Client: The target is a cupin domain protein from Comamonadaceae: MKSHANFNDFSTQAMDDGFDEIIKKEWAPNLVIEKHTHPFDARVQVATGQVKLTLATGAQTFEAGQGFFIPRGTEHAEQYGPNGATFWVARKS

The starting nanobody, numbered sequentially along its chain, is: DVQLVESGGGLVQAGGSLRLSCAASGFTFSKYRMYWGRQAPGKGREWVSGISSRGNRTAYASSVKGRFTISRDNAKNTLYLQMNNLKPEDTALYYCARVEKIRGGTKDYWGQGTQVTVSS

Structure prediction before any mutation:
């Protein structure tokens, strides 16, 4: 997944790729979000901090500059690091 | 010279509407992606909404989706932002920007902005 230098580059590429909602999200230190799904596809780049993403296939930690994609209906859980995180998020319904 | 001139700002009560315009000159407007951004006092710049060069793809920040509509008229070299159901938190200097892809990212060209003030 391409790493974007700034939010505007992330947002522009996401719009070109058909995503229609763009968000900067901030997450609290050590926050745990239990297993859940979304009715939309989500493209994420971690701007600051880190998150451990848990899928049925396993868990992986993502740090600043890294990103991931969650297709709609995919169960996942999240655990945020001691400094929280800021995400750039694009959604496609 | 690239010029982007925003207009249509003003003072409006919460729940009201405004339509912003951005007049473009000095470049082939129809070839460029455009977006609206805003900056509230004491805050950083916030991306609000973007539109493809042809106008067939649009995207919105979550904070404005469902309330704001971006559009463009390539024959008039004008970008628009229709803002409905305005809230005090929408108070900001609004600016339009031309996006140019460069190696490693993008480069933005933007205007001076137009002030929107939403009173409660």
């Amino acid at each position: 997944m391409k790493s974007h230098a700034n939010f505007n580059d992330f947002s522009t590429q996401a719009m070109d790729d058909g995503f229609d909602e763009i968000i900067k999200k901030e997450w609290a230190p050590n926050l745990v979000i239990e297993k859940h799904t979304h009715p939309f596809d989500a493209r994420v780049q971690v701007a600051t901090g880190q998150v451990k993403l848990t899928l049925a296939t396993g868990a992986q930690t993502f740090e600043a500059g890294q990103g991931f994609f969650i297709p709609r209906g995919t169960e996942h859980a999240e655990q945020y690091g001691p400094n929280g995180a800021t995400f750039w998020v694009a959604r496609k319904s | 010279d690239v010029q982007l001139v925003e207009s249509g700002g003003g003072l409006v009560q919460a729940g009201g509407s405004l339509r912003l315009s951005c007049a473009a000159s000095g470049f082939t407007f129809s070839k460029y992606r455009m977006y609206w951004g805003r900056q509230a006092p004491g805050k950083g710049r916030e991306w609000v909404s973007g539109i493809s060069s042809r106008g067939n793809r649009t995207a919105y920040a979550s904070s404005v989706k469902g309330r704001f509509t971006i559009s463009r008229d390539n024959a008039k070299n004008t970008l628009y932002l229709q803002m409905n159901n305005l809230k005090p938190e929408d108070t900001a200097l609004y600016y339009c920007a031309r996006v140019e892809k460069i190696r490693g990212g993008t480069k933005d060209y933007w205007g001076q902005g137009t002030q929107v003030t939403v009173s409660s």

Consultant: All the structures and binding changes here are computed predictions, not measurements.

Client: Imagine a mutant differing from the start only by G50I/A59K, both in CDR2. How would its affinity compare?

Consultant: Predicted affinity is far lower. Originally, binder Gly50 grazes target Met15, while binder Ala59 rests against target Met15 and Asp20. The mutant has no reliable bound structure. Crowding is plausible, but neither swap can be blamed alone.

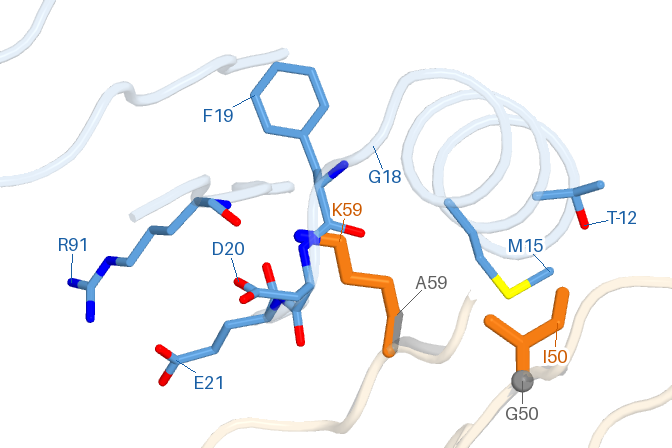
G50I/A59K laid onto the earlier pose near target Met15 and Asp20, with old side chains gray, new ones orange and target residues blue. Each close-up shows one of several predicted models, with close polar atoms joined by dashes; the discussion ignores those that don't recur across predictions.

Client: Would V99K, in CDR3, make a stronger or weaker candidate?

Consultant: Neither; it is predicted to be equivalent. Valine only brushes target Thr12, whereas lysine lies against target Asn8 and Thr12 and forms a salt bridge with Asp9. The extra contacts bring no clear gain, so the start remains the best design so far.

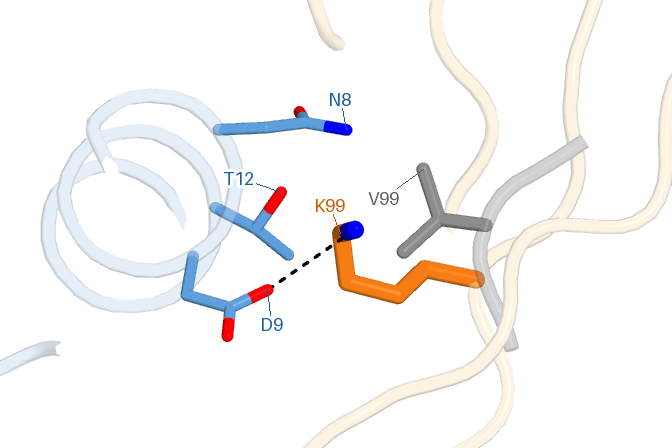
V99K beside target Asn8, Asp9 and Thr12.

Client: Would R57W, in CDR2, mature affinity?

Consultant: No, it sharply erodes predicted affinity. Binder Arg57 leans on target Asp16, and with tryptophan the complex cannot be placed confidently. A rigid ring may suit this acidic spot less than a flexible, positive side chain.

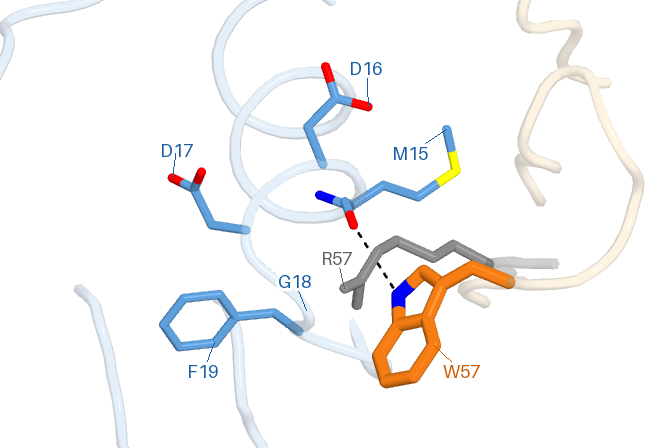
R57W beside target Met15, Asp16 and Gly18.

Client: Suppose only G104H/G105A changes, in CDR3. How would affinity compare?

Consultant: Predicted affinity is roughly unchanged, and the pair is not kept. Binder Gly104 and Gly105 skim target Ala5 and Asp9 respectively. Their replacements make no consistent contact, and binder Thr106 comes off target Asp9, suggesting these contacts matter little.

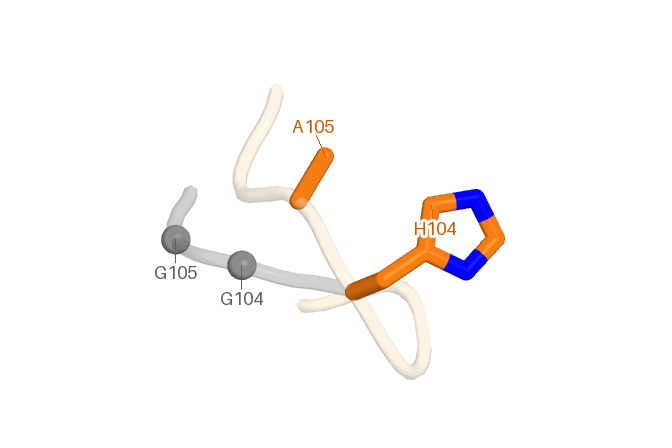
G104H/G105A, with the old binder laid onto the new pose and no target residue close enough to draw.

Client: Would T58I/G104N be stronger or weaker?

Consultant: Stronger, the prediction suggests, making it the best design so far. In CDR2, Ile58 brushes target Met15, Phe19 and Asp20 just as threonine does, while binder Asn104 has no steady partner. Binder Arg57 shifts from target Asp16 to Gly18, and binder Thr106 leaves target Asp9. These contacts don't explain the gain, and neither swap earns sole credit.

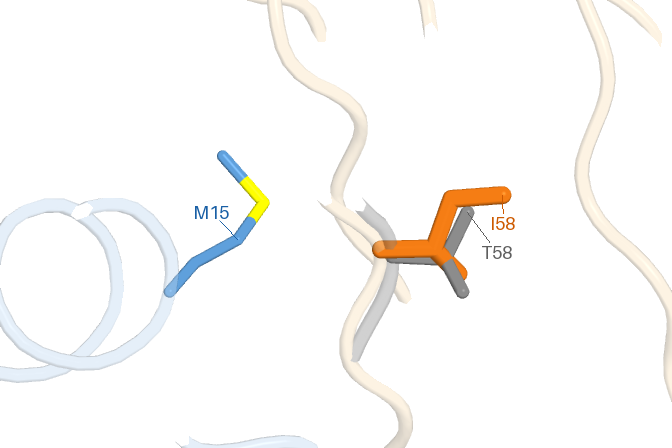
T58I beside target Met15.

Client: Would adding Y35Q, in CDR1, mature affinity?

Consultant: No, it erodes modelled affinity. Tyrosine hydrogen-bonds to target Asn8, which glutamine hardly reaches. Binder Arg33 shifts its packing from target Asp16 to Thr12 and Met15, binder Thr106 meets target Thr12, and binder Arg57 leaves target Gly18. The lost hydrogen bond therefore need not be the cause.

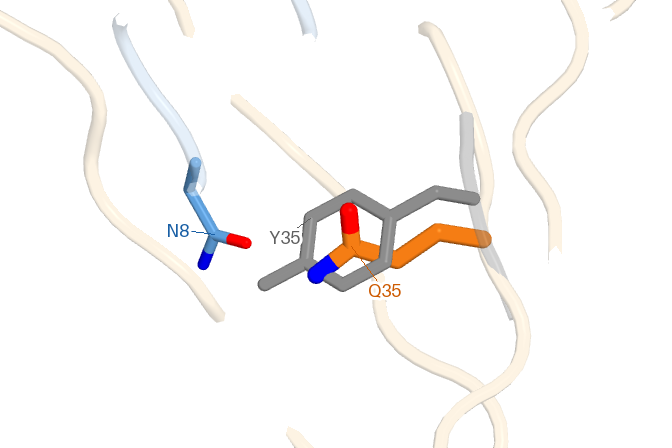
Y35Q beside target Asn8.

Client: Imagine the best design so far with R33N/R57S. How would its affinity compare?

Consultant: It is predicted to be lower. In CDR1, Arg33 forms a salt bridge with target Asp16; asparagine substitutes a hydrogen bond and touches target Met15. Binder Ser57 loses arginine's contact with target Gly18 and only grazes Met15. Removing positive charge near an acidic stretch may hurt, though the swaps cannot be separated.

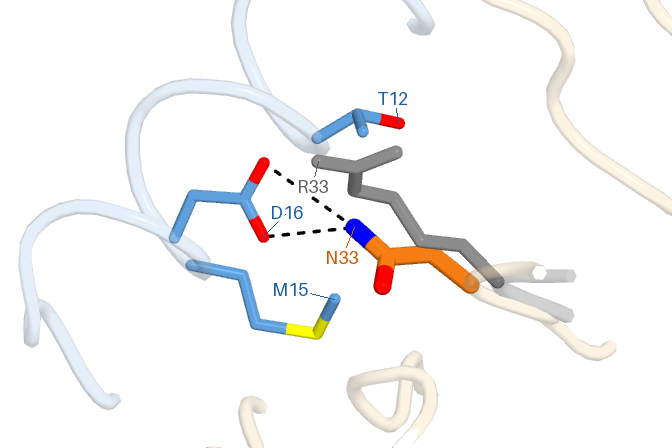
R33N beside target Thr12, Met15 and Asp16.

Client: Would V99K be stronger or weaker now that T58I/G104N is present?

Consultant: Neither, by prediction, so valine stays. Lysine turns a faint touch on target Thr12 into packing, hydrogen-bonds to Asn8 and pairs with Asp9. Binder Thr106 also bonds to target Asp9, and binder Arg33 meets target Thr12. The cost of immobilizing lysine and stripping its water may cancel these gains.

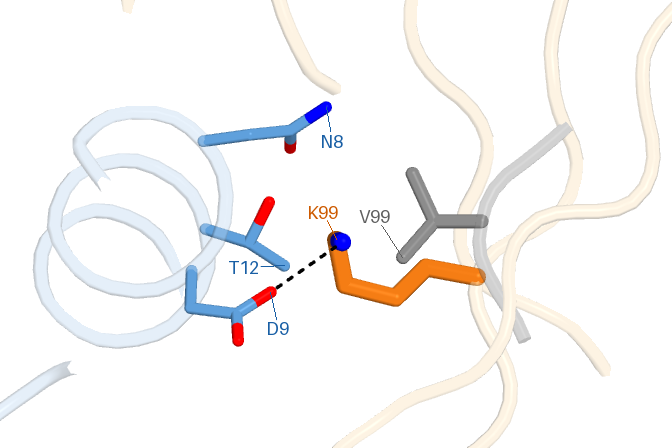
V99K near target Asn8, Asp9 and Thr12.

Client: Would A59G count as affinity-maturing?

Consultant: No, predicted affinity falls steeply, with no dependable binding arrangement. Glycine removes the methyl group resting on target Met15 and Asp20. It may also loosen the backbone beside binder Tyr60, whose main chain hydrogen-bonds to that of target Asp20 and Ile22.

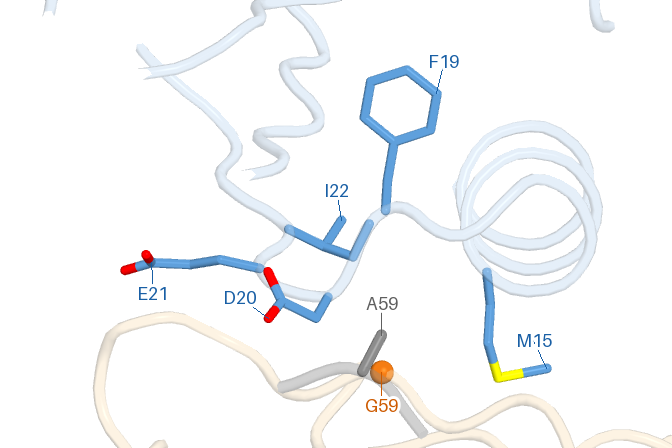
A59G beside target Met15, Asp20 and Ile22.

Client: Picture a mutant differing only by I58Y. How would affinity compare?

Consultant: Far lower affinity is expected. Isoleucine only skims target Met15, Phe19 and Asp20, yet tyrosine leaves the docking uncertain. Its ring may be too large here, though no contacts confirm that.

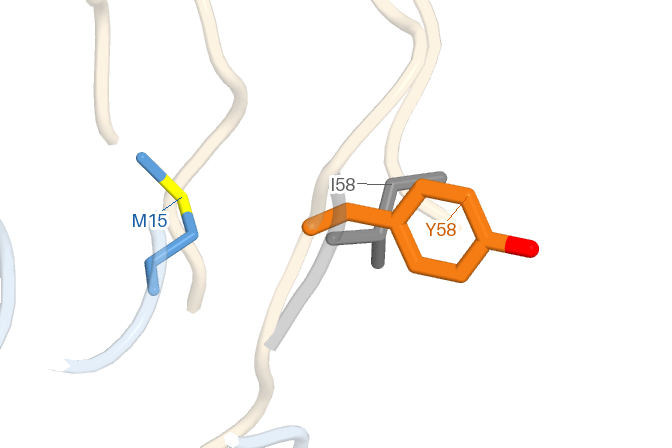
I58Y beside target Met15.

Client: Would Y35I make a stronger or weaker candidate?

Consultant: Stronger, as modelled, and it joins T58I/G104N in the best design so far. Like glutamine, isoleucine gives up the hydrogen bond to target Asn8 and barely reaches it, so that bond appears dispensable. Binder Arg33 gains contact with target Met15, but does so with glutamine too. Perhaps a compact hydrophobic residue supports the surrounding loops better.

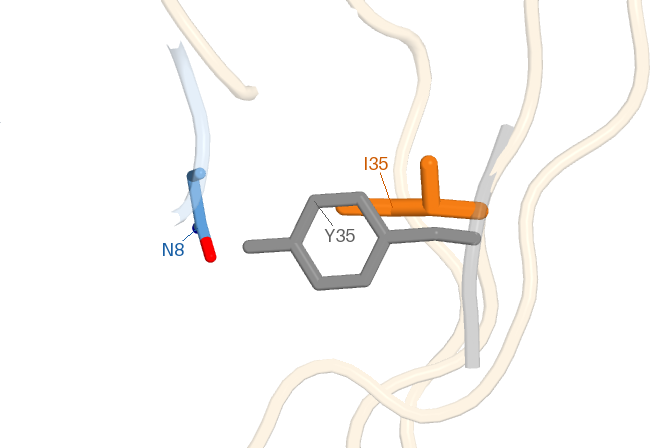
Y35I beside target Asn8.

Client: Would G105D mature affinity?

Consultant: No, it greatly erodes computed affinity. Glycine brushes target Asp9, while aspartate finds no stable partner. Binder Val99 gains contact with target Thr12, but binder Lys101 loses its salt bridge to target Asp16, and binder Asp108 its hydrogen bond to target Asn8. Since alanine is tolerated alongside G104H, charge repulsion disturbing CDR3 seems likelier than a strict need for glycine.

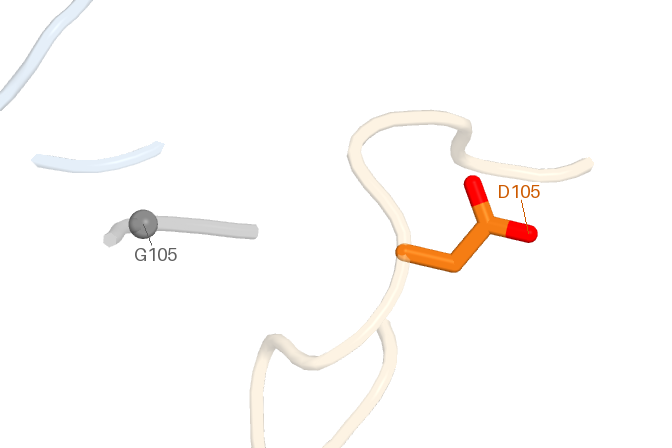
G105D, with the old binder laid onto the new pose and no target residue close enough to draw.

Client: With V99L as the only swap, how would affinity compare?

Consultant: It comes out lower in the prediction. Leucine, like valine, hardly touches target Thr12, and the salt bridge from binder Lys101 to target Asp16 disappears. Leucine's shape may disturb the loop without the compensating polar contacts that lysine offers at position 99.

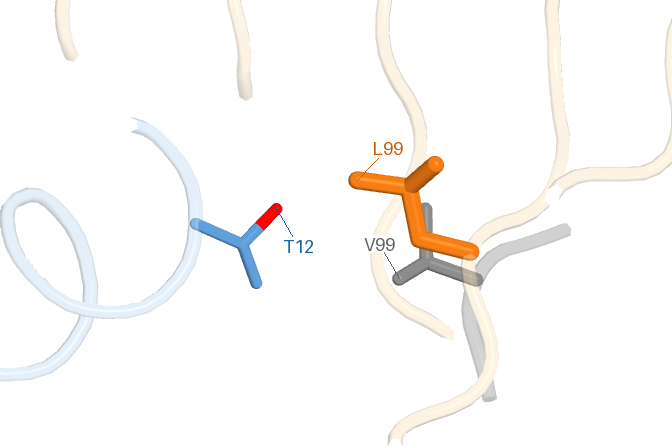
V99L beside target Thr12.

Client: Would K101Y, in CDR3, be stronger or weaker?

Consultant: Neither; predicted binding is equivalent, so lysine stays. Lysine hydrogen-bonds to target Gln13 and pairs with Asp16. Tyrosine hydrogen-bonds to both and lies against them and Thr12, apparently making up for the lost salt bridge.

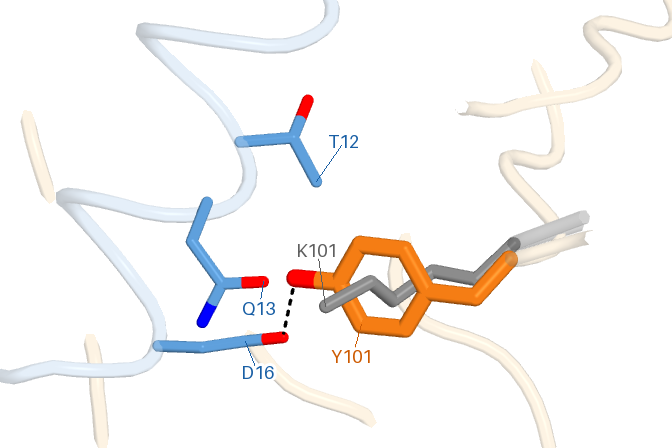
K101Y beside target Thr12, Gln13 and Asp16.

Client: Would A59L be an affinity-maturing swap?

Consultant: Yes, predicted affinity rises greatly, giving a new best design so far. Leucine keeps alanine's contacts with target Met15 and Asp20 and adds Ser11, Glu21 and Ile22. It appears to fill a partly hydrophobic space between the target's helix and strand, which would also explain why glycine fares badly.

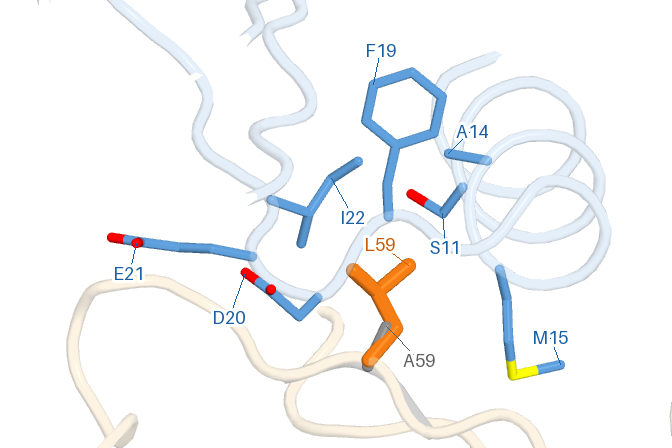
A59L beside target Ser11, Met15, Asp20, Glu21 and Ile22.

Client: Imagine adding only G50M. How would affinity compare?

Consultant: Modelled affinity is far lower, so glycine stays. Where glycine grazes target Met15, methionine presses against Ser11, Thr12 and Met15. Binder Arg33 and Arg57 also gain contact with target Thr12 and Asp16 respectively. Added contacts don't explain the drop, but bulk here may keep the helix from seating well, consistent with G50I/A59K.

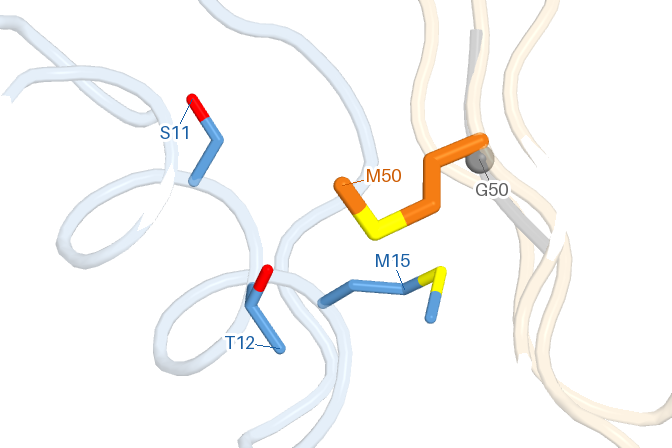
G50M beside target Ser11, Thr12 and Met15.

Client: Which design is best overall?

Consultant: Y35I/T58I/A59L/G104N, which has a confidently modelled interface and is predicted to bind far better than the start: DVQLVESGGGLVQAGGSLRLSCAASGFTFSKYRMIWGRQAPGKGREWVSGISSRGNRILYASSVKGRFTISRDNAKNTLYLQMNNLKPEDTALYYCARVEKIRNGTKDYWGQGTQVTVSS

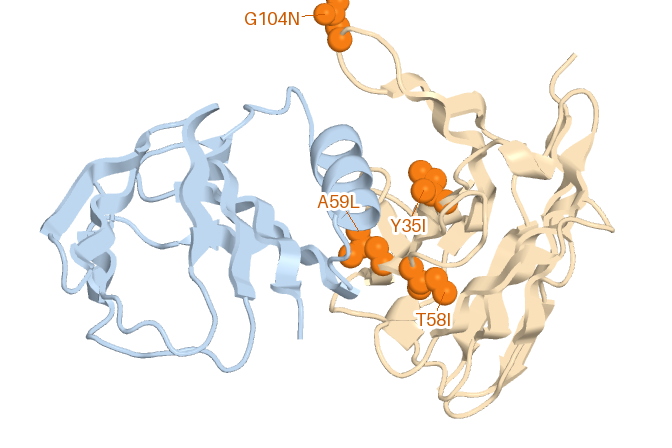
The whole final complex, with the target pale blue, the binder pale orange and side chains that differ from the start as orange spheres.

Client: What does this target want from a binder?

Consultant: The predictions favor gripping its helix and neighboring strand together, above all with a hydrophobic leucine at binder position 59. Nearby, framework Trp47 covers target Phe7, Asn8, Ser11 and Ile22. Binder Tyr60 and Ser62 bond to the strand's backbone, and binder Lys65 pairs with target Asp20 and Glu21. These framework positions are never varied, so their value is inferred from structure.

Along the helix, the favored design offers target Asp16 positive partners in binder Arg33 and Lys101, although a hydrogen-bonding tyrosine serves equally at 101. Binder Asp108 bonds to target Asn8, and binder Arg57 rests on target Met15 and Gly18. The predictions also favor binder Ile35, and Ile58 together with Asn104.

In the binder, they disfavor bulk at 50, large aromatics at 57 or 58, glycine at 59, glutamine at 35, leucine at 99, aspartate at 105, and losing Arg33 and Arg57 together. Extra contacts alone do not ensure better predicted binding.